# Reshaping a minibinder against a Ferrimicrobium HNH protein

The target is an HNH nuclease domain-containing protein from Ferrimicrobium, possibly just one domain of it.

Target sequence: MDENLHGLDLGSIDDFRREYRVSVTKIRLHQPSFRSRVLHAYNSTCAICRLHHPELLDAAHILPDVHPRGAPVVPNGITLCKLHHAAFDRNLLGIRPDFVVEIRSELLREIDGPMLQHDIKEMNGTQLELPGERASRPDTARLEERYQELIEVARPRPYRQGLRSRLVNDNTTDALGPACSMG

Starting minibinder, 94 residues: MVEARLKGNEIKIQIDALIRDEEDIKEVREKVLKYMEENVKSKDMLLVIFMLVTEASSEEQVKRLREAIHELAEEFGLEVIIENPDFIKYRKKQ

Structure prediction before any mutation:
Amino acid sequence: MDENLHGLDLGSIDDFRREYRVSVTKIRLHQPSFRSRVLHAYNSTCAICRLHHPELLDAAHILPDVHPRGAPVVPNGITLCKLHHAAFDRNLLGIRPDFVVEIRSELLREIDGPMLQHDIKEMNGTQLELPGERASRPDTARLEERYQELIEVARPRPYRQGLRSRLVNDNTTDALGPACSMG
Amino acid sequence: MVEARLKGNEIKIQIDALIRDEEDIKEVREKVLKYMEENVKSKDMLLVIFMLVTEASSEEQVKRLREAIHELAEEFGLEVIIENPDFIKYRKKQ
């Protein structure tokens, strides 16, 4: 690099700086994606059910992209199949900081078809399948913060005297609007 | 996560990790060493190490990991040609 600094004029110095910036930019653009890195860390296997088909797997964020600590890095990612990813994003399934899978109690009480029974309810209390590399495992601080979100959603609402149930109008125009269906 | 990819004359090693202690540094160092042993074969090979260490890794631990990588590079006769917080690019010493 920079091997050609001898004898440079100002135009040549500007050309050199431009080439350096282009080289650095090119290197950064060719980094493996978050998906690629997370799936690699988990051997392309769902951390809950061990499904080993990349087409059916996602790199799930522990803390979402918009969060200050939601960086797309492997310690903020978990490889999950489509079902478990959706359940995780919706807080129907949580992951405790000690890596135990926790299913919301409402689902545990439901009776439905074989997927709810075997792929959701029976996962309650099981251990998350972790990367062999210690440094690739989920950040427990991020897991703790995410798990507190699950606890808060499941917590019974305080009783408030005098409040009526939420009013529902026939003209609910933006049922499509909330990004709550995200994931 | 420590993964190597070979593209032309470039060996790219991606480190995406949380470094908590010296044991994590040893683990990463061993994986980097293994990839270097497998792939650094000729005088015109280039080595690029990508360092995606989370903000949860302390500055001291990141510095120690970087030092370990430099030490390995020196053992393979490599010299730095580009270094910044995101990556280090090496070539064989001329």
């Amino acid at each position: 690099m920079d091997e050609n600094l001898h004898g440079l004029d100002l135009g040549s110095i500007d050309d050199f700086r431009r080439e350096y910036r282009v080289s650095v930019t090119k290197i950064r653009l060719h980094q493996p994606s978050f998906r690629s890195r997370v799936l690699h860390a988990y051997n392309s296997t769902c951390a809950i059910c061990r499904l080993h088909h990349p087409e059916l797997l996602d790199a799930a964020h522990i803390l979402p992209d918009v969060h200050p600590r939601g960086a797309p890095v492997v310690p903020n990612g978990i490889t999950l199949c489509k079902l478990h990813h959706a359940a995780f994003d919706r807080n129907l399934l949580g992951i405790r900081p000690d890596f135990v899978v926790e299913i919301r109690s409402e689902l545990l009480r439901e009776i439905d078809g074989p997927m709810l029974q075997h792929d959701i309810k029976e996962m309650n209390g099981t251990q998350l399948e972790l990367p062999g590399e210690r440094a690739s495992r989920p950040d427990t601080a991020r897991l703790e913060e995410r798990y507190q979100e699950l606890i808060e959603v499941a917590r019974p609402r305080p009783y408030r005297q005098g409040l009526r149930s939420r009013l529902v109008n026939d003209n609910t125009t933006d049922a499509l609007g909330p990004a709550c269906s995200m994931g | 996560m420590v993964e190597a990819r070979l593209k032309g004359n470039e060996i790219k090693i991606q480190i995406d990790a949380l470094i908590r202690d010296e044991e994590d540094i040893k683990e990463v160092r061993e994986k980097v060493l293994k990839y270097m042993e497998e792939n650094v074969k000729s005088k015109d090979m280039l080595l690029v190490i990508f360092m995606l260490v989370t903000e949860a890794s302390s500055e001291e631990q990141v510095k120690r990991l970087r030092e370990a990588i430099h030490e390995l590079a020196e053992e393979f006769g490599l010299e730095v040609i580009i270094e910044n917080p995101d990556f280090i690019k090496y070539r064989k010493k001329q």

The site spans helices and loops. It includes the target's Arg37, His40 and Ala41, a loop carrying Val73 to Pro75, the stretch from Glu133 to Arg142, and a helical surface bearing Tyr20 and Ile27.

Every structure and binding outcome here is predicted, and none is measured. Each design is made from, and compared with, the best so far, which we call the template.

## 1. Glutamine in place of Met1, leucine in place of Ala17

The binder's Met1, on its first strand, lies against target Arg37, His40, Ala41 and Val74, with backbone hydrogen bonds to Glu133 and Ser136. Binder Ala17, in a loop, touches target Ala135. Should these replacements be adopted, the target is predicted to be held much more weakly.

No reliable complex emerges. Added polarity at position 1 or added bulk at 17 could be responsible.

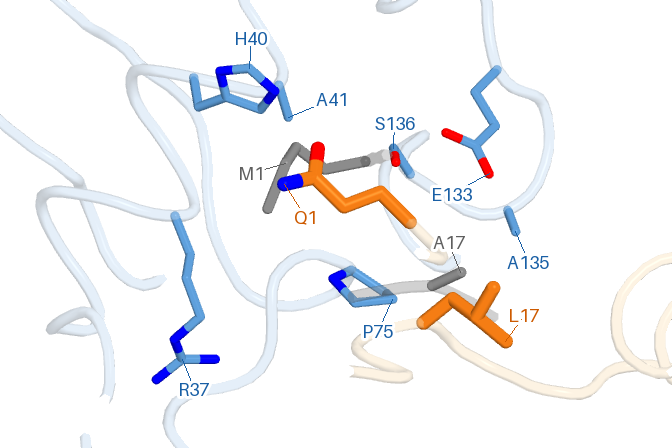
Glutamine at 1 and leucine at 17 near target Arg37, His40 and Ala135, with old side chains gray, new ones orange and target residues blue. In every panel, a dashed line is a polar contact in that particular model; some don't hold up in repeat predictions, and the text doesn't count them.

## 2. Alanine in place of Glu55, tryptophan in place of Arg91

The binder's loop residue Glu55 forms a salt bridge with target Arg142, while Arg91, on its fifth strand, has no lasting contact. Predicted binding after these replacements is far weaker.

The binder cannot be placed with confidence. Losing the salt bridge is plausibly the cause, though the tryptophan may contribute.

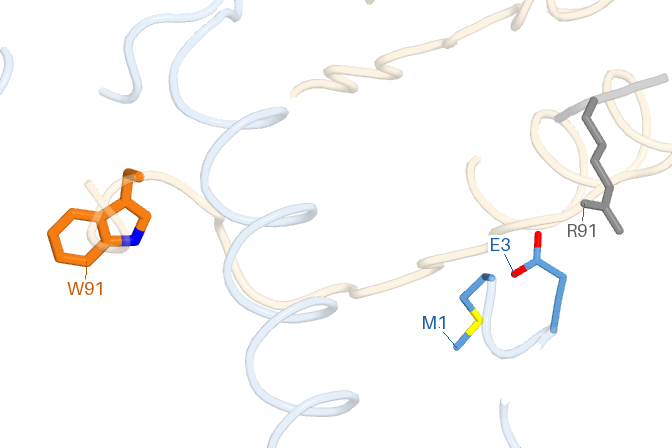
Tryptophan in place of Arg91, overlaid on the template's pose, with target Met1 and Glu3.

## 3. Asparagine in place of Asp24

Asp24, on the binder's first helix, pairs with target Arg134 and touches Ala135. Once asparagine is introduced, the design is expected to become a much weaker binder.

Its position on the target is now uncertain. Asparagine keeps roughly the same shape but is neutral, which suggests that the charge matters.

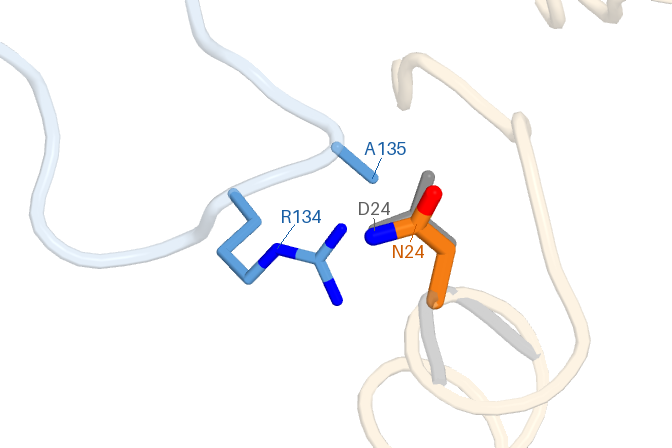
Asparagine in place of Asp24, overlaid on the template's pose, with target Arg134 and Ala135.

## 4. Glutamate in place of Asp16, glutamine in place of Glu23

Asp16, on the binder's second strand, nestles against target Arg37, Val73 and Val74, making a salt bridge to the arginine and a hydrogen bond to Val74's backbone. Binder Glu23, on the first helix, rests against target Arg134. Note that this pair greatly weakens predicted affinity.

There is no dependable pose to inspect. Glutamate may be too long to satisfy both of the aspartate's polar partners, but the charge lost at 23 could also matter.

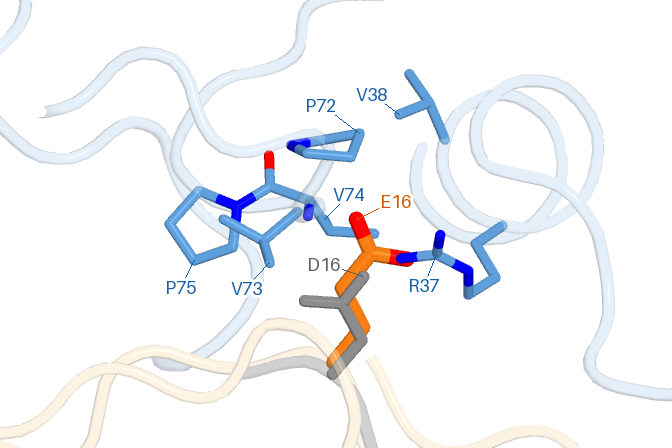
Glutamate in place of Asp16, overlaid on the template's pose, with target Arg37, Val73 and Val74.

## 5. Tyrosine in place of Asp16, isoleucine in place of Lys31

Binder Asp16 pairs with target Arg37, and Lys31, on the binder's first helix, pairs with target Glu133. Should both replacements be adopted, the modelled hold on the target will be far weaker.

No clear binding mode remains. Neither new side chain can form a salt bridge, and the ring may crowd the target's valines.

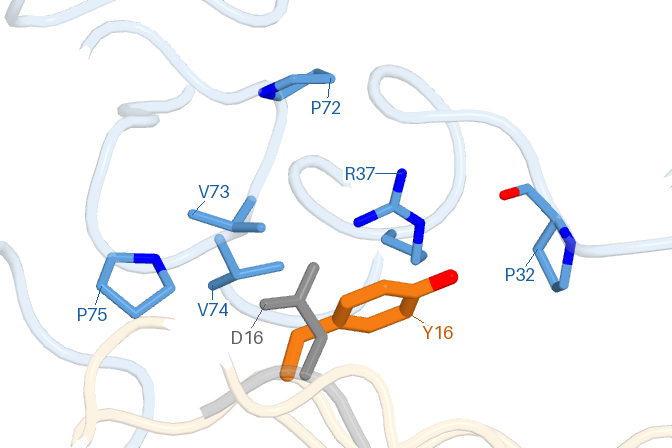
Tyrosine in place of Asp16, overlaid on the template's pose, with target Arg37, Val73 and Val74.

## 6. Glutamine in place of Asp24

Binder Asp24, again, forms a salt bridge with target Arg134. Computed binding after this replacement is much weaker.

The complex is again poorly defined. Neutral amides of two lengths fare alike, strengthening the case for a negative charge here.

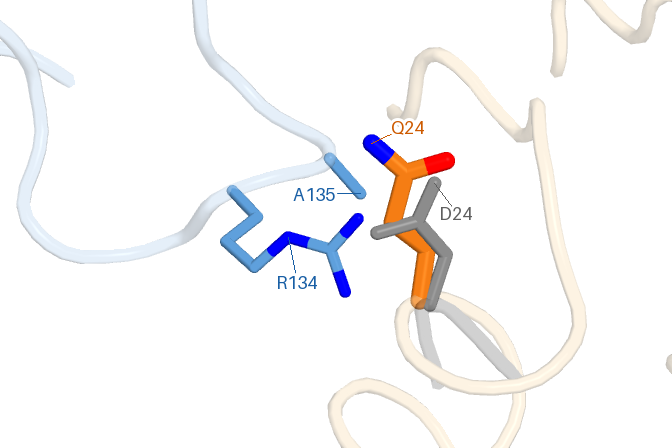
Glutamine in place of Asp24, overlaid on the template's pose, with target Arg134 and Ala135.

## 7. Leucine in place of Met1

Binder Met1 sits among target Arg37, His40, Ala41 and Val74. Once leucine is introduced, the design is predicted to become a tighter binder, and it becomes the template.

Leu1 keeps the first three contacts and the backbone bond to target Ser136, but not those with Val74 and Glu133. Binder Glu3 gains a hydrogen bond to target His40, while binder Arg5 and Gln14 let go of target Ser36 and Arg37, respectively. Leucine may suit the patch by being hydrophobic yet less flexible than methionine.

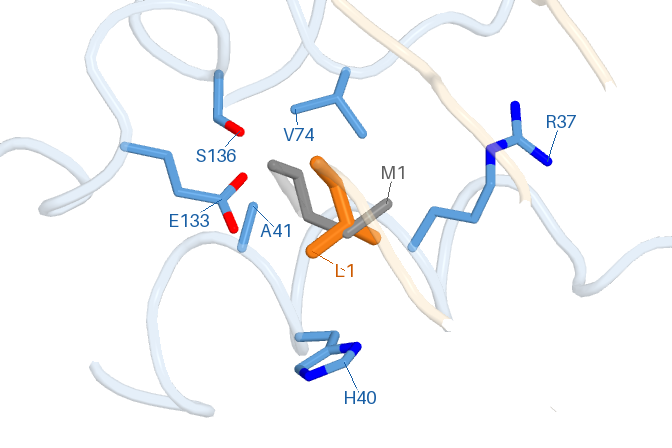
Leucine in place of Met1, with target Arg37, His40, Ala41 and Ser136.

## 8. Valine in place of Glu23

Binder Glu23 lies against target Arg134 without forming a salt bridge. Note that valine here sharply weakens computed affinity.

The binder finds no convincing position. It may miss the acid's general attraction to the arginine, and a beta-branched residue may also unsettle the helix.

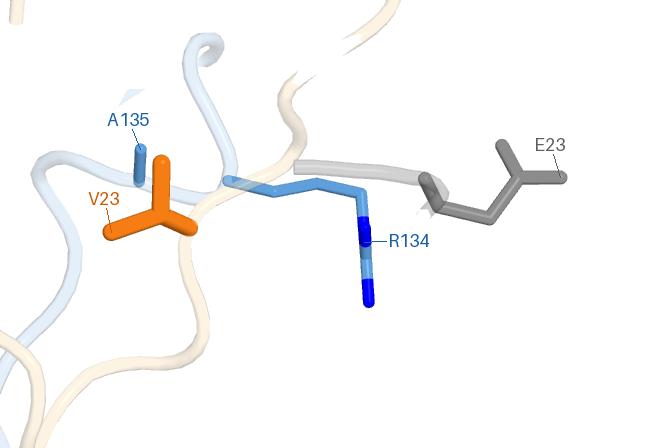
Valine in place of Glu23, overlaid on the template's pose, with target Arg134 and Ala135.

## 9. Leucine in place of Glu3, lysine in place of Leu33

Glu3, on the binder's first strand, touches and hydrogen-bonds to target His40. Binder Leu33, on the first helix, has no consistent target contact. Should these replacements be adopted, the target is expected to be held more tightly, so both enter the template.

Leu3 lies against the histidine without the hydrogen bond, and Lys33 finds no regular partner. Nonpolar packing on the ring may help, but the two effects cannot be separated.

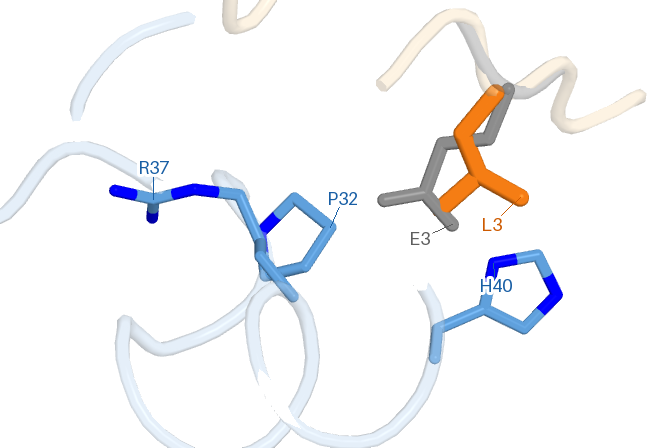
Leucine in place of Glu3, with target Pro32, Arg37 and His40.

## 10. Glycine in place of Arg20, tryptophan in place of Asp21

Both binder loop residues meet target Arg134: Arg20 hydrogen-bonds to its backbone despite their like charges, and Asp21 forms a salt bridge. Predicted binding after these replacements is far weaker.

No trustworthy pose results. Any relief of repulsion is perhaps outweighed by the lost bridge, a floppier loop or tryptophan's bulk.

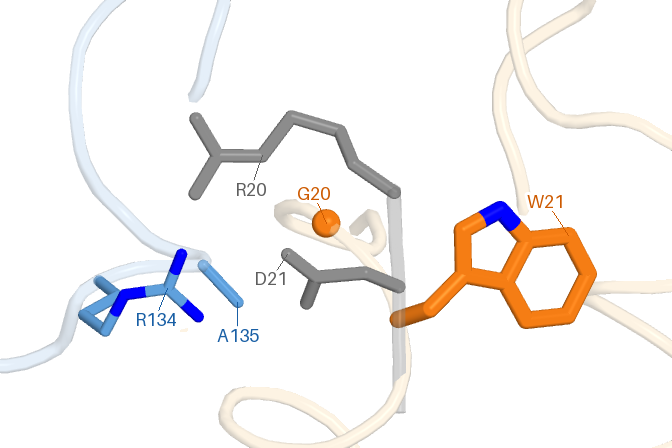
Glycine at 20 and tryptophan at 21, overlaid on the template's pose, with target Arg134 and Ala135.

## 11. Tyrosine in place of Asp16, leucine in place of Phe50

Binder Asp16 links target Arg37 and Val74, while Phe50, on the binder's third strand, rests on target Ile27 and Gln31. Once these replacements are introduced, the design is modelled as a much weaker binder.

Its placement is unresolved. The tyrosine, shared with design 5, is the likelier culprit, although neither design isolates it.

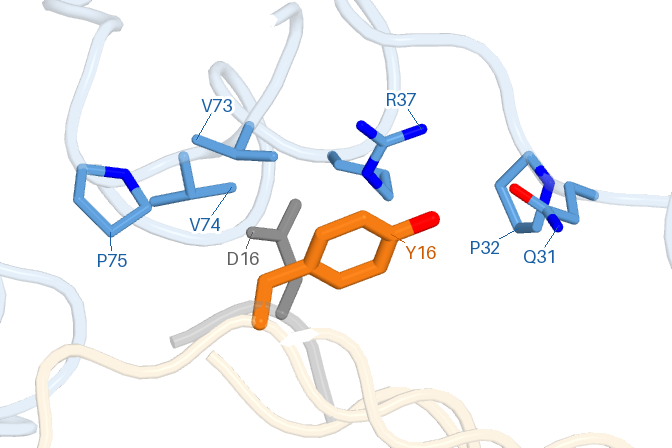
Tyrosine in place of Asp16, overlaid on the template's pose, with target Gln31, Arg37 and Val74.

## 12. Aspartate in place of Leu1

In the current template, Leu1 touches target Arg37, His40, Ala41 and Val74. Note that aspartate greatly weakens predicted affinity.

No well-defined complex appears. Despite the nearby arginine, this patch seems to prefer a nonpolar side chain, which also fits design 1.

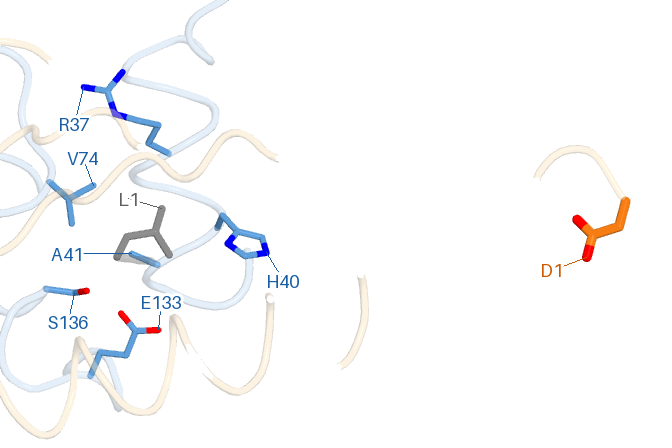
Aspartate in place of Leu1, overlaid on the template's pose, with target Arg37, His40, Ala41 and Val74.

## 13. Serine in place of Asp16, alanine in place of Asp21

These binder aspartates pair with target Arg37 and Arg134, respectively. Should both be replaced, the target is predicted to be held far more weakly.

The new contacts cannot be read reliably. Both side chains shrink, so lost salt bridges are a likelier explanation than crowding.

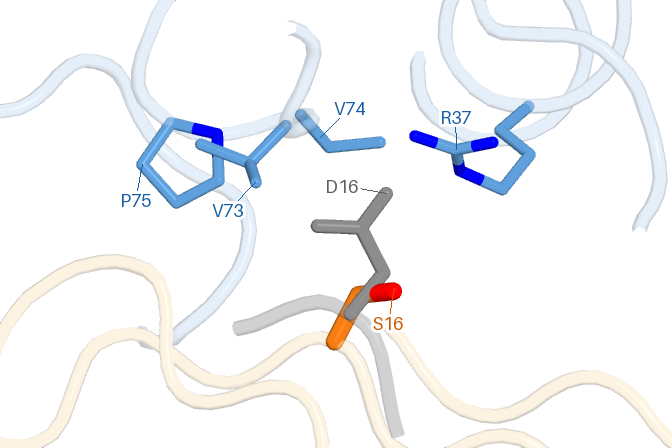
Serine in place of Asp16, overlaid on the template's pose, with target Arg37, Val73 and Val74.

## 14. Threonine in place of Phe50, tyrosine in place of Glu55

Binder Phe50 contacts target Ile27 and Gln31; binder Glu55 touches target Val73 and pairs with Arg142. Computed binding after these replacements is much weaker.

The binder has no settled orientation. As in design 2, removing Glu55 is a suspect, though again it does not change alone.

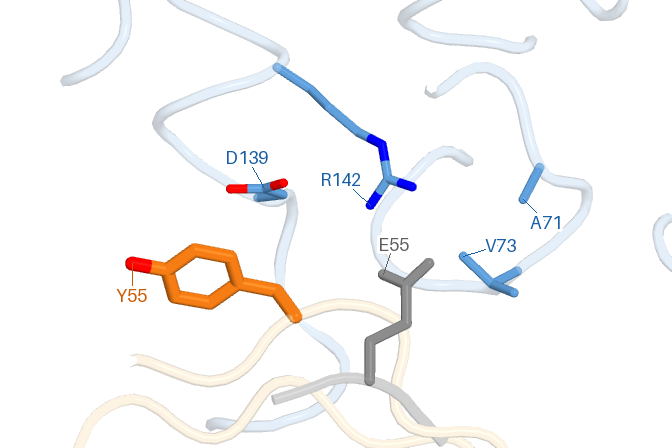
Tyrosine in place of Glu55, overlaid on the template's pose, with target Val73, Asp139 and Arg142.

## 15. Lysine in place of Phe50, alanine in place of Lys89

Binder Phe50 lies on target Ile27 and Gln31, and Lys89, on the binder's fifth strand, grazes target Ser23. Once both replacements are introduced, the design is predicted to become a tighter binder, and both are kept.

Lys50 only brushes target Ile27, His30 and Gln31, and Ala89 has no persistent contact. Binder Ile81 now meets target Phe16, while hydrogen bonds from binder Val2, Arg5 and Asn84 to target Glu133, His30 and Tyr20, respectively, disappear. These contacts do not readily explain the gain.

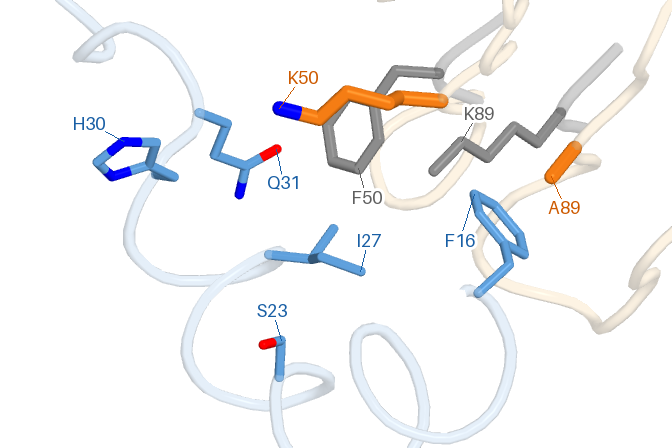
Lysine at 50 and alanine at 89, with target Phe16, Ser23, Ile27, His30 and Gln31.

## What this target wants

Design 15 is the best overall, carrying Leu1, Leu3, Lys33, Lys50 and Ala89. Its interface is confidently modelled, and its predicted binding is far stronger than the starting design's.

Final sequence: LVLARLKGNEIKIQIDALIRDEEDIKEVREKVKKYMEENVKSKDMLLVIKMLVTEASSEEQVKRLREAIHELAEEFGLEVIIENPDFIAYRKKQ

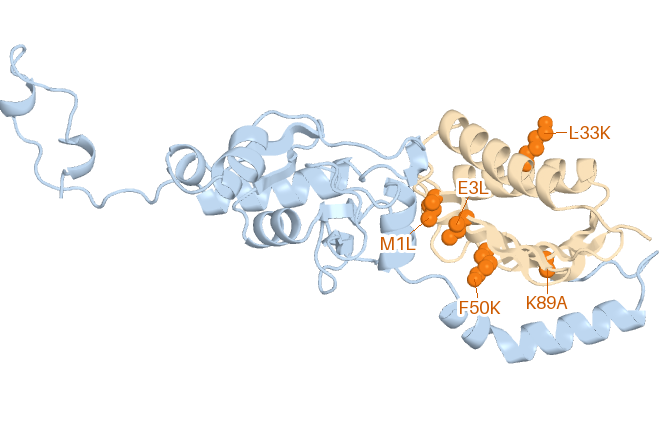
The whole final complex, with the target pale blue, the binder pale orange and side chains that differ from the start as orange spheres.

The predictions favor acids facing the target's arginines. The evidence is cleanest for binder Glu23 and Asp24 beside target Arg134, each replaced alone. Paired replacements also suggest keeping binder Asp16, Asp21 and Glu55 opposite target Arg37, Arg134 and Arg142, respectively, and binder Lys31 opposite target Glu133. Binder Leu18 and Glu27 hydrogen-bond to the backbone of target Ala135 but remain untested.

Around target His40, the predictions favor nonpolar side chains: leucine at binder position 1 and, less certainly, at 3. Binder Ile81, Ile82 and Phe87, also untested, cover target Phe16, Tyr20 and Ile27, while position 50 need not be aromatic. The changes to avoid are an acid at position 1 and, above all, neutral replacements for the acids that meet the target's arginines.